A binder for this site on competence protein ComK had to handle mixed chemistry: aromatic and aliphatic side chains displayed on strands, with lysines and polar loops close by. Covering the greasy groups is generally favorable, but burying their charged neighbors without partners is costly. All structures and binding effects here were computed and would need confirming by experiment.

Target sequence: MKDEISLFISRTLALKSVHSGKYFSKIITMDGIYFSTLKPIDLLNKACLRHHSSKAGRKEAAKELLKYRQKTPFLISDEVGVFPTNGSKNPDCIWIFSHFFDAKRLDSKNTLLTFNNEITINVPVSLYTVTKQKTRLHTLLSHVQYSKNQYISEQSLFGVKEEHTKYDTESTD

Starting minibinder, 68 residues: MKLIYFDPRPGGEVTLKPVNHDLDEEDLEFAQRAFEEHLEEQGAENPEEPLRKAREVIEELRRRRAAQ

This is the structural model for those sequences.
């Protein structure tokens, strides 16, 4: 039986809860939308296990580096990370993967993400929150690349670096 | 269990297939509702054509399942 989690991680854009019948997750990918009978945290843990770790371990490593303990982003691999939009116990929490996206304010509590393949996702948090979480995730990715060969790091980080040059935090409400 | 359906952006194709086992009737009912909800969340301006295509795919899968 193929382990489909590793195939989805590289092409997954976002992961969110659903509660309908036996399904608990909506998985938004570059190739379409999947639904899973696993909860988002269980899918994330299986993805970490694929990379010889656990979600708990990856999260603890991120907390140690970032010095922030709430809504902590974490790495699944050296090239792929996620950040939560809300606390993980909040049913509205959406896990955003480390692909390039533009973010635009819709209103004080909603942000539109647009990914390179023109897929859009509305997240129920402010542009400030998205920008902060994205920056924290980029810190984790950059720290790993500092420890690695620059040649490999450049190819792995290309999509994440672009966000810093296109990105403004709106300072007015 | 996982289901695949198309992105409702223009030019998208309706695709629904099992990832790791055959879809039963409960799965097909879920897929139909989930696709409708997804289009509503996206604010699709012309949802009728994608919805029609999705229903056709789901009905075809129902027929294939019933023929087993």
């Amino acid at each position: 039986m193929k382990d489909e989690i590793s195939l989805f991680i590289s092409r997954t854009l976002a992961l969110k809860s659903v509660h309908s019948g036996k399904y608990f997750s909506k998985i938004i990918t570059m190739d379409g939308i999947y639904f899973s009978t696993l909860k988002p945290i269980d899918l994330l843990n299986k993805a970490c296990l694929r990379h010889h770790s656990s979600k708990a371990g990856r999260k603890e490593a991120a907390k140690e580096l970032l010095k922030y303990r709430q809504k902590t982003p974490f790495l699944i691999s050296d090239e792929v990370g996620v950040f939560p939009t809300n606390g993980s116990k909040n049913p509205d929490c959406i896990w955003i993967f480390s692909h390039f996206f533009d973010a635009k304010r819709l209103d004080s509590k909603n942000t539109l993400l647009t990914f390179n393949n023109e897929i859009t996702i509305n997240v129920p948090v402010s542009l400030y929150t998205v920008t902060k979480q994205k920056t924290r995730l980029h810190t984790l990715l950059s720290h790993v690349q500092y420890s690695k060969n620059q040649y490999i790091s450049e190819q792995s980080l290309f999509g994440v670096k672009e966000e810093h040059t296109k990105y403004d935090t709106e300072s007015t409400d | 269990m996982k289901l695949i359906y198309f992105d409702p952006r223009p030019g998208g194709e309706v695709t629904l297939k099992p990832v790791n086992h055959d879809l039963d009737e409960e799965d097909l009912e879920f897929a139909q509702r989930a696709f409708e909800e997804h289009l509503e969340e996206q604010g699709a301006e012309n949802p009728e054509e994608p919805l029609r295509k999705a229903r056709e795919v789901i009905e075809e899968l129902r027929r294939r399942r019933a023929a087993q």

Each variant carried one swap in the binder and was compared with the incumbent, the best design up to that point.

## Variant 1

The first swap was F to Q at position 30, in the binder's first helix, where the ring lay against target S20, Y23 and F35. Predicted association was disfavored relative to the incumbent. Glutamine hydrogen-bonded to S20 and still touched Y23 but lost F35, suggesting that a polar contact could not replace the aromatic packing.

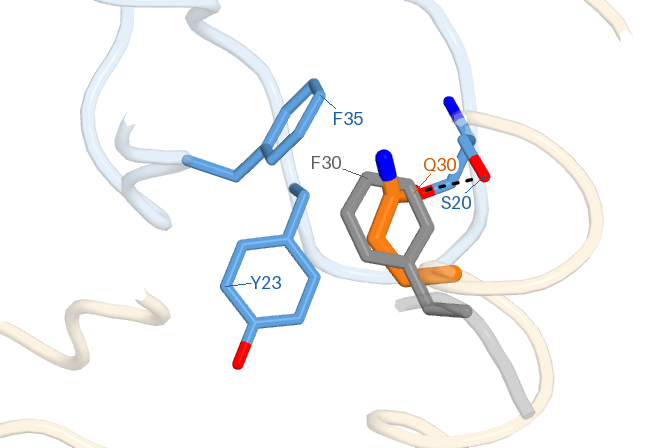
F to Q at position 30, with the old side chain gray, the new one orange, and target S20, Y23 and F35 blue. Throughout, dashed lines are the polar contacts of just the one model drawn; only those that persist from model to model count as bonds in the text.

## Variant 2

F to V at position 30 replaced the same ring with a small hydrophobic group. Predicted affinity was compromised. No reliable pose emerged, so the idea that valine was too short remained a guess.

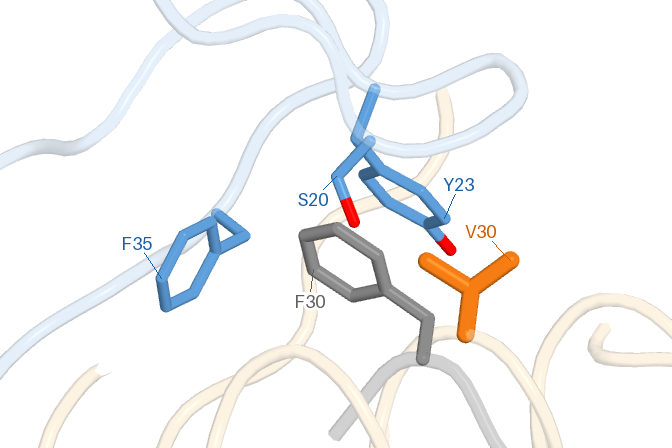
F to V at position 30, with target S20, Y23 and F35.

## Variant 3

D to R at position 7 changed a residue in the binder's first strand that had no consistent target contact. The binder was predicted to bind more tightly and became the incumbent. Arginine rested against target D31 and G32. Its reach probably helped, as might a positive charge near D31, although no salt bridge appeared.

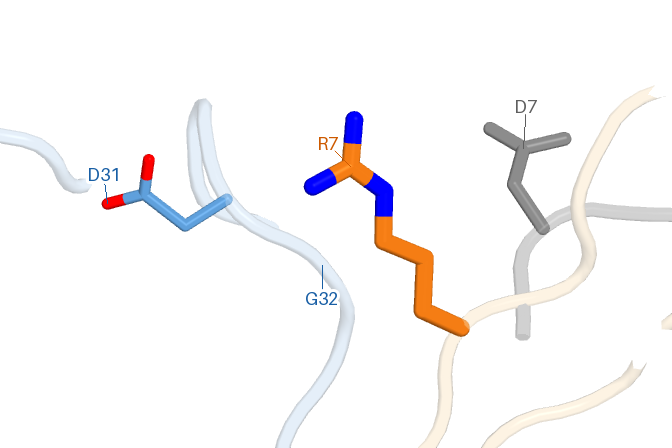
D to R at position 7 beside target D31 and G32, with the old binder overlaid on the new pose.

## Variant 4

F to I at position 6 altered a strand residue that packed against target I33 and F35 and shared a backbone hydrogen bond with I33. The computed binding verdict was an improvement, and the swap was kept. Isoleucine made the same contacts, so they did not explain the gain. The preference of beta-branched residues for strands may have contributed.

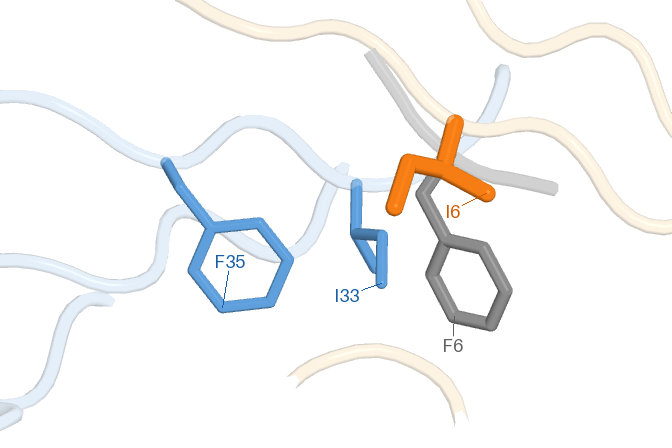
F to I at position 6, with target I33 and F35.

## Variant 5

A to Q at position 34 enlarged a helix residue that sat against target F35. The resulting binder was expected to grip far less firmly. Glutamine still touched F35, but binder H38 lost its hydrogen bond to target K26, and binder I6 and R7 lost some packing. The larger side chain likely crowded a close fit.

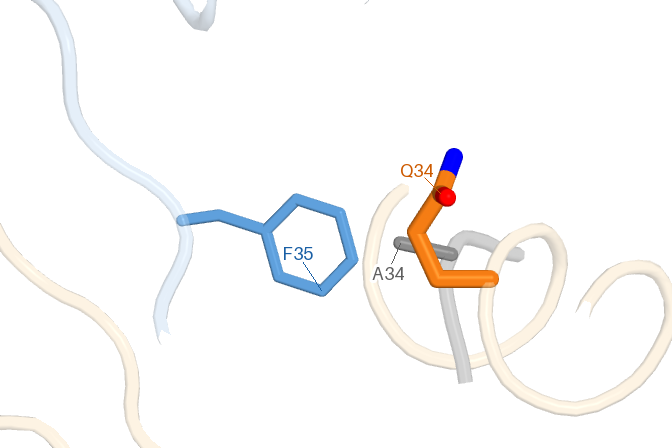
A to Q at position 34, with target F35.

## Variant 6

K to L at position 2 removed a loop lysine that touched target Y23, T37 and the like-charged K22, and made backbone hydrogen bonds to T37. Much predicted affinity was lost. Leucine retained only Y23, and packing by binder I6 and R7 thinned, as though the disturbance had spread along the strand.

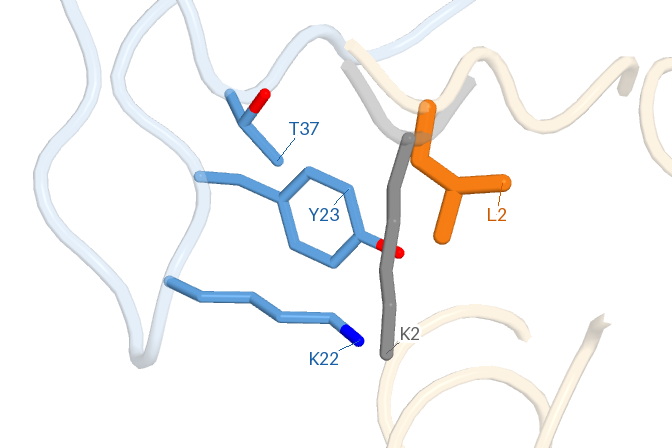
K to L at position 2, with target K22, Y23 and T37.

## Variant 7

K to E at position 2 reversed the charge of that lysine beside target K22. Modelled association was strongly disfavored. Glutamate formed a salt bridge with K22 and kept the T37 bonds, but binder D24 lost its own bridge to K22, and binder I6 stopped packing against target I33. The new ion pair may simply have displaced an existing one.

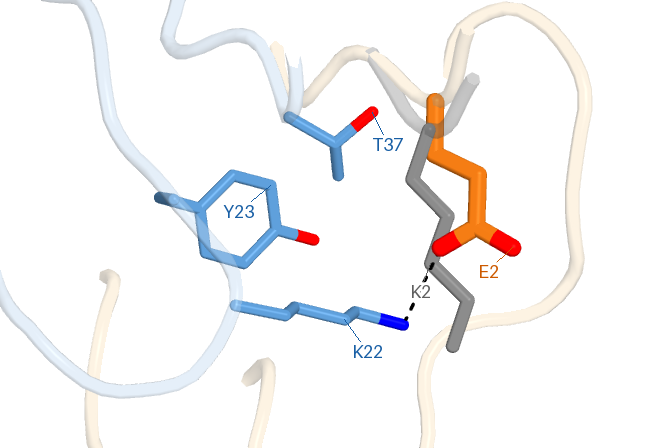
K to E at position 2, with target K22, Y23 and T37.

## Variant 8

E to V at position 41 replaced a helix glutamate that formed salt bridges with target K16 and K26. Computed affinity was badly compromised. Valine found no lasting contact, and binder H38 also let go of K26. The two lysines apparently needed an acidic partner.

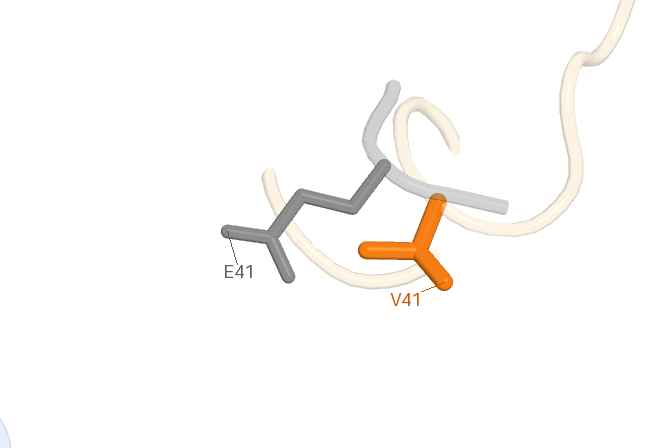
E to V at position 41, with the old binder overlaid on the new pose and no target residue near enough to draw.

## Variant 9

H to L at position 38 changed a helix residue that hydrogen-bonded to target K26 and leaned on K26 and I33. The binder was predicted to bind far less tightly. Leucine packed against I33 and F35 but left K26, while binder I6 and R7 lost packing. Hydrophobic contact seemed a poor substitute for histidine's polar link.

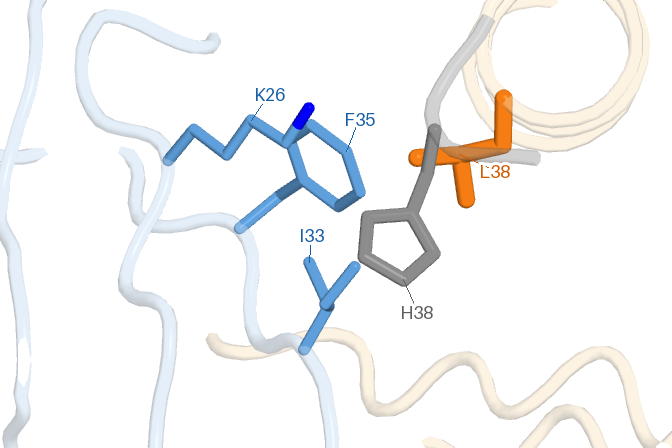
H to L at position 38, with target K26, I33 and F35.

## Variant 10

R to H at position 7 shortened the side chain lying over target D31 and G32. The computed verdict was much worse binding. Histidine reached only D31. Being shorter and mostly neutral, it probably offered less packing and less attraction to this acidic loop.

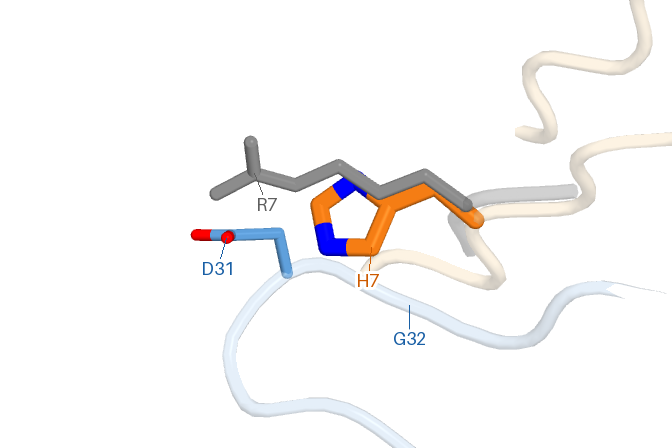
R to H at position 7, with target D31 and G32.

## Variant 11

F to V at position 30 came up again, now in a binder carrying I6 and R7, whose ring still contacted target S20, Y23 and F35. The modelled grip was far less firm. Valine touched S20 and Y23 but, like glutamine, missed F35. Hydrogen bonds from binder R33 and Q42 also disappeared, suggesting that the ring helped seat the whole helix.

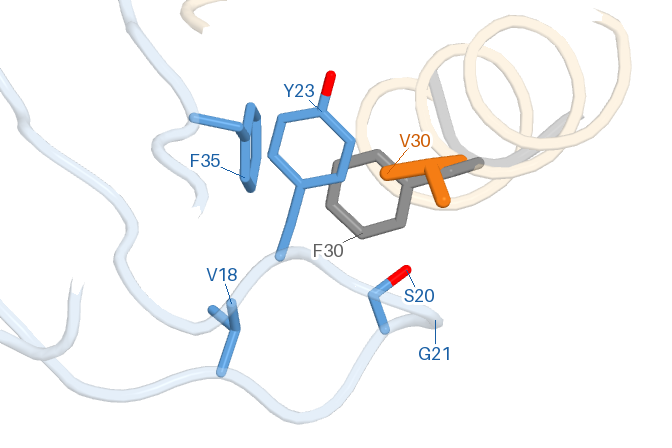
F to V at position 30, with target V18, S20, G21, Y23 and F35.

## Variant 12

I to L at position 4 altered a strand residue that touched target Y23 and paired with the backbone of F35. Predicted affinity was lost. Leucine kept both interactions, but binder K2, I6 and R7 each shed a contact. Giving up beta branching may have shifted how the strand lay.

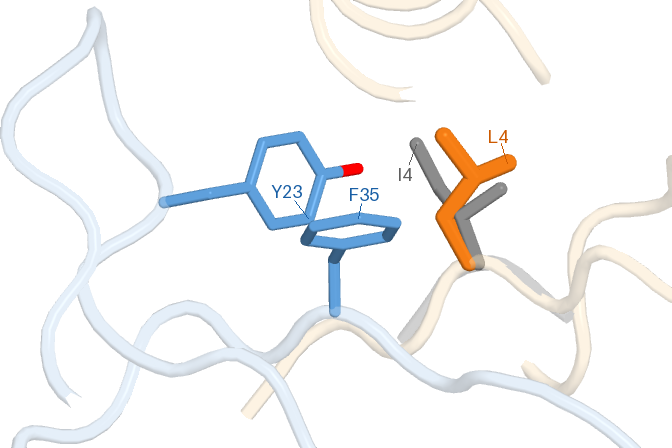
I to L at position 4, with target Y23 and F35.

## Variant 13

Q to R at position 42 replaced a helix glutamine that hydrogen-bonded to the backbone of target T120. Computed association was heavily disfavored. Arginine only grazed T120. Its bulk or charge might have fitted poorly, but the contacts did not settle the cause.

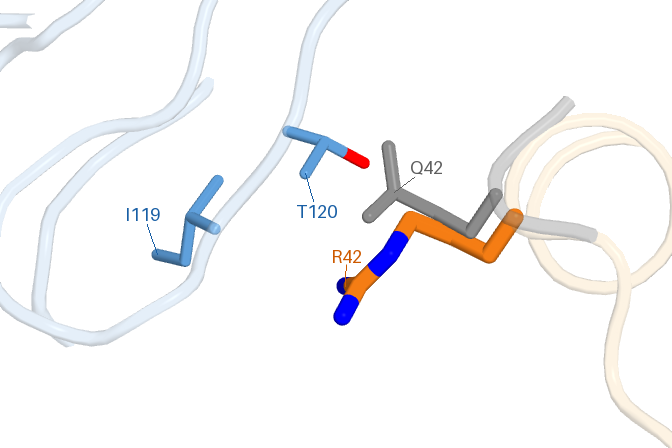
Q to R at position 42, with target I119 and T120.

## Variant 14

Q to V at position 42 removed the amide that bonded to target T120. Predicted affinity was roughly conserved, and the incumbent stayed. Valine made no stable target contact, while binder N20 gained packing and a hydrogen bond with target E4. The T120 bond therefore looked dispensable, or at least replaceable.

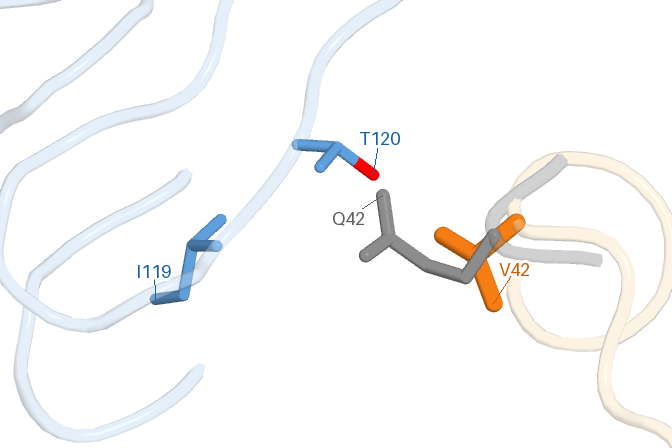
Q to V at position 42, with target I119 and T120.

## Variant 15

K to T at position 2 put a short polar residue where lysine had touched target K22, Y23 and T37. The binder was expected to bind far less tightly. Threonine held only T37. As with leucine and glutamate here, binder I6 lost its packing against target I33, hinting that lysine helped position the strand despite the nearby like charge.

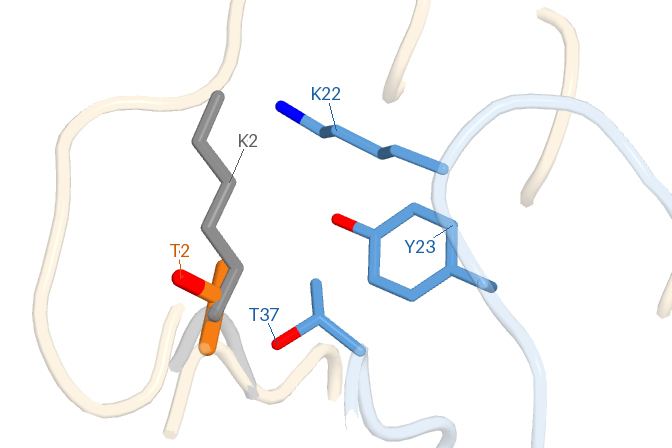
K to T at position 2, with target K22, Y23 and T37.

## Variant 16

Q to S at position 42 exchanged the partner of target T120 for a smaller polar residue. The predicted verdict was sharply worsened binding. Serine made no persistent contact, and binder K2, I6 and R7 lost packing, although binder N20 gained a bond to target E4. Valine had also given up T120, so these distant losses or serine's weak helix preference were likelier causes.

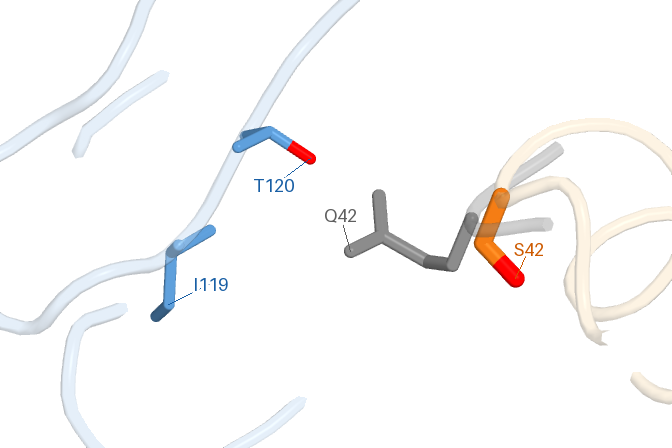
Q to S at position 42, with target I119 and T120.

## Variant 17

Q to P at position 42 again replaced the glutamine bonded to target T120. This yielded a binder predicted to grip far less firmly. Its pose was too uncertain to interpret, though proline lacks a backbone NH and could have distorted the helix.

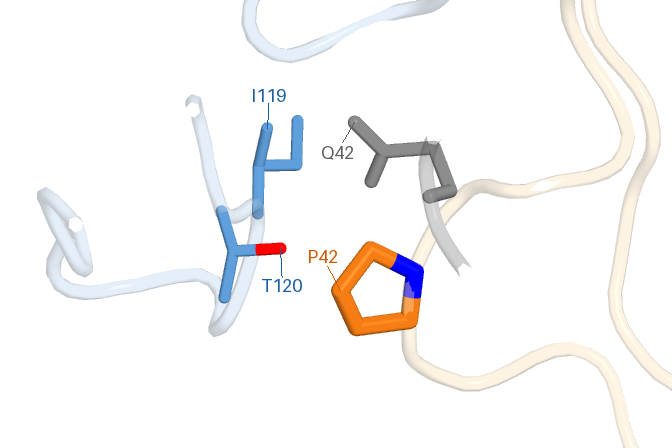
Q to P at position 42 near target I119 and T120, with the variant overlaid on the earlier design's pose.

## Variant 18

D to E at position 27 lengthened a helix residue that formed a salt bridge with target K22 and both touched and hydrogen-bonded to Y23. Predicted affinity was gained, and the swap was kept. Glutamate preserved those interactions and added packing against K22. Elsewhere, binder M1 reached target L43 and binder H21 bonded to target Y23, which binder K2 no longer touched. The extra methylene plausibly improved the fit while preserving the charge pairing.

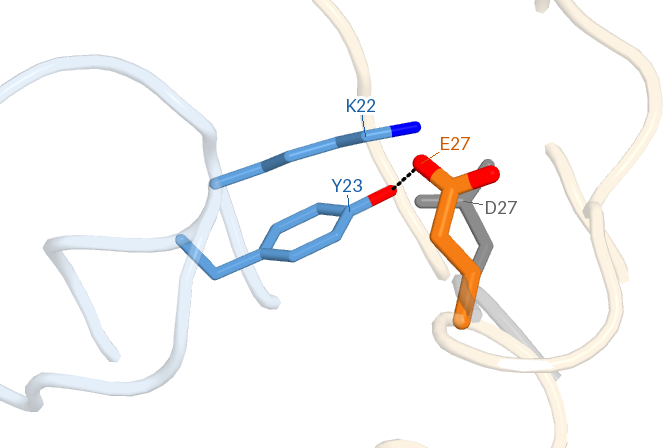
D to E at position 27, with target K22 and Y23.

## What the predictions favored

The best design combined F to I at position 6, D to R at position 7 and D to E at position 27. It was predicted to bind far better than the start, and its interface was modelled with confidence.

Final sequence: MKLIYIRPRPGGEVTLKPVNHDLDEEELEFAQRAFEEHLEEQGAENPEEPLRKAREVIEELRRRRAAQ

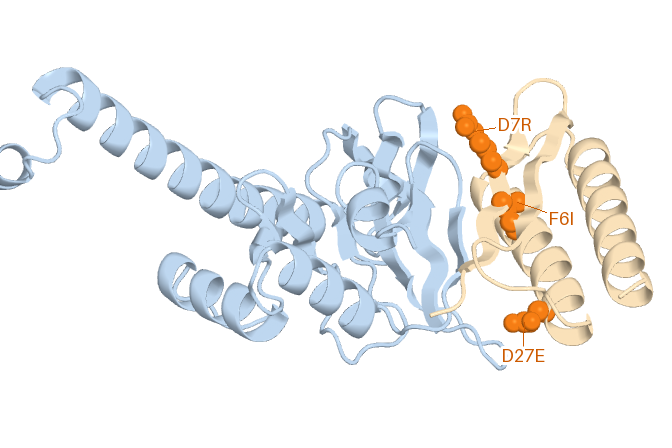
The final complex, with the target pale blue, the binder pale orange, and side chains that differ from the start as orange spheres.

The predictions favored a binder whose opening residues paired backbone to backbone with target I33, F35 and T37. Along that stretch, isoleucine was preferred at positions 4 and 6, and a long, positive arginine at 7 beside target D31 and G32. Lysine at 2 beat every replacement tried, even one that formed a salt bridge.

On the binder's helix, the favored arrangement was a large aromatic at 30, spanning target Y23 and F35, and a small residue at 34. Polar partners for the target's lysines flanked that center: glutamate at 27 for K22, histidine at 38 for K26, and glutamate at 41 for K16 and K26. Position 42 accepted glutamine or valine. The changes to avoid, by these predictions, were removing the ring at 30, adding bulk at 34, making 38 or 41 hydrophobic, and placing arginine, serine or proline at 42.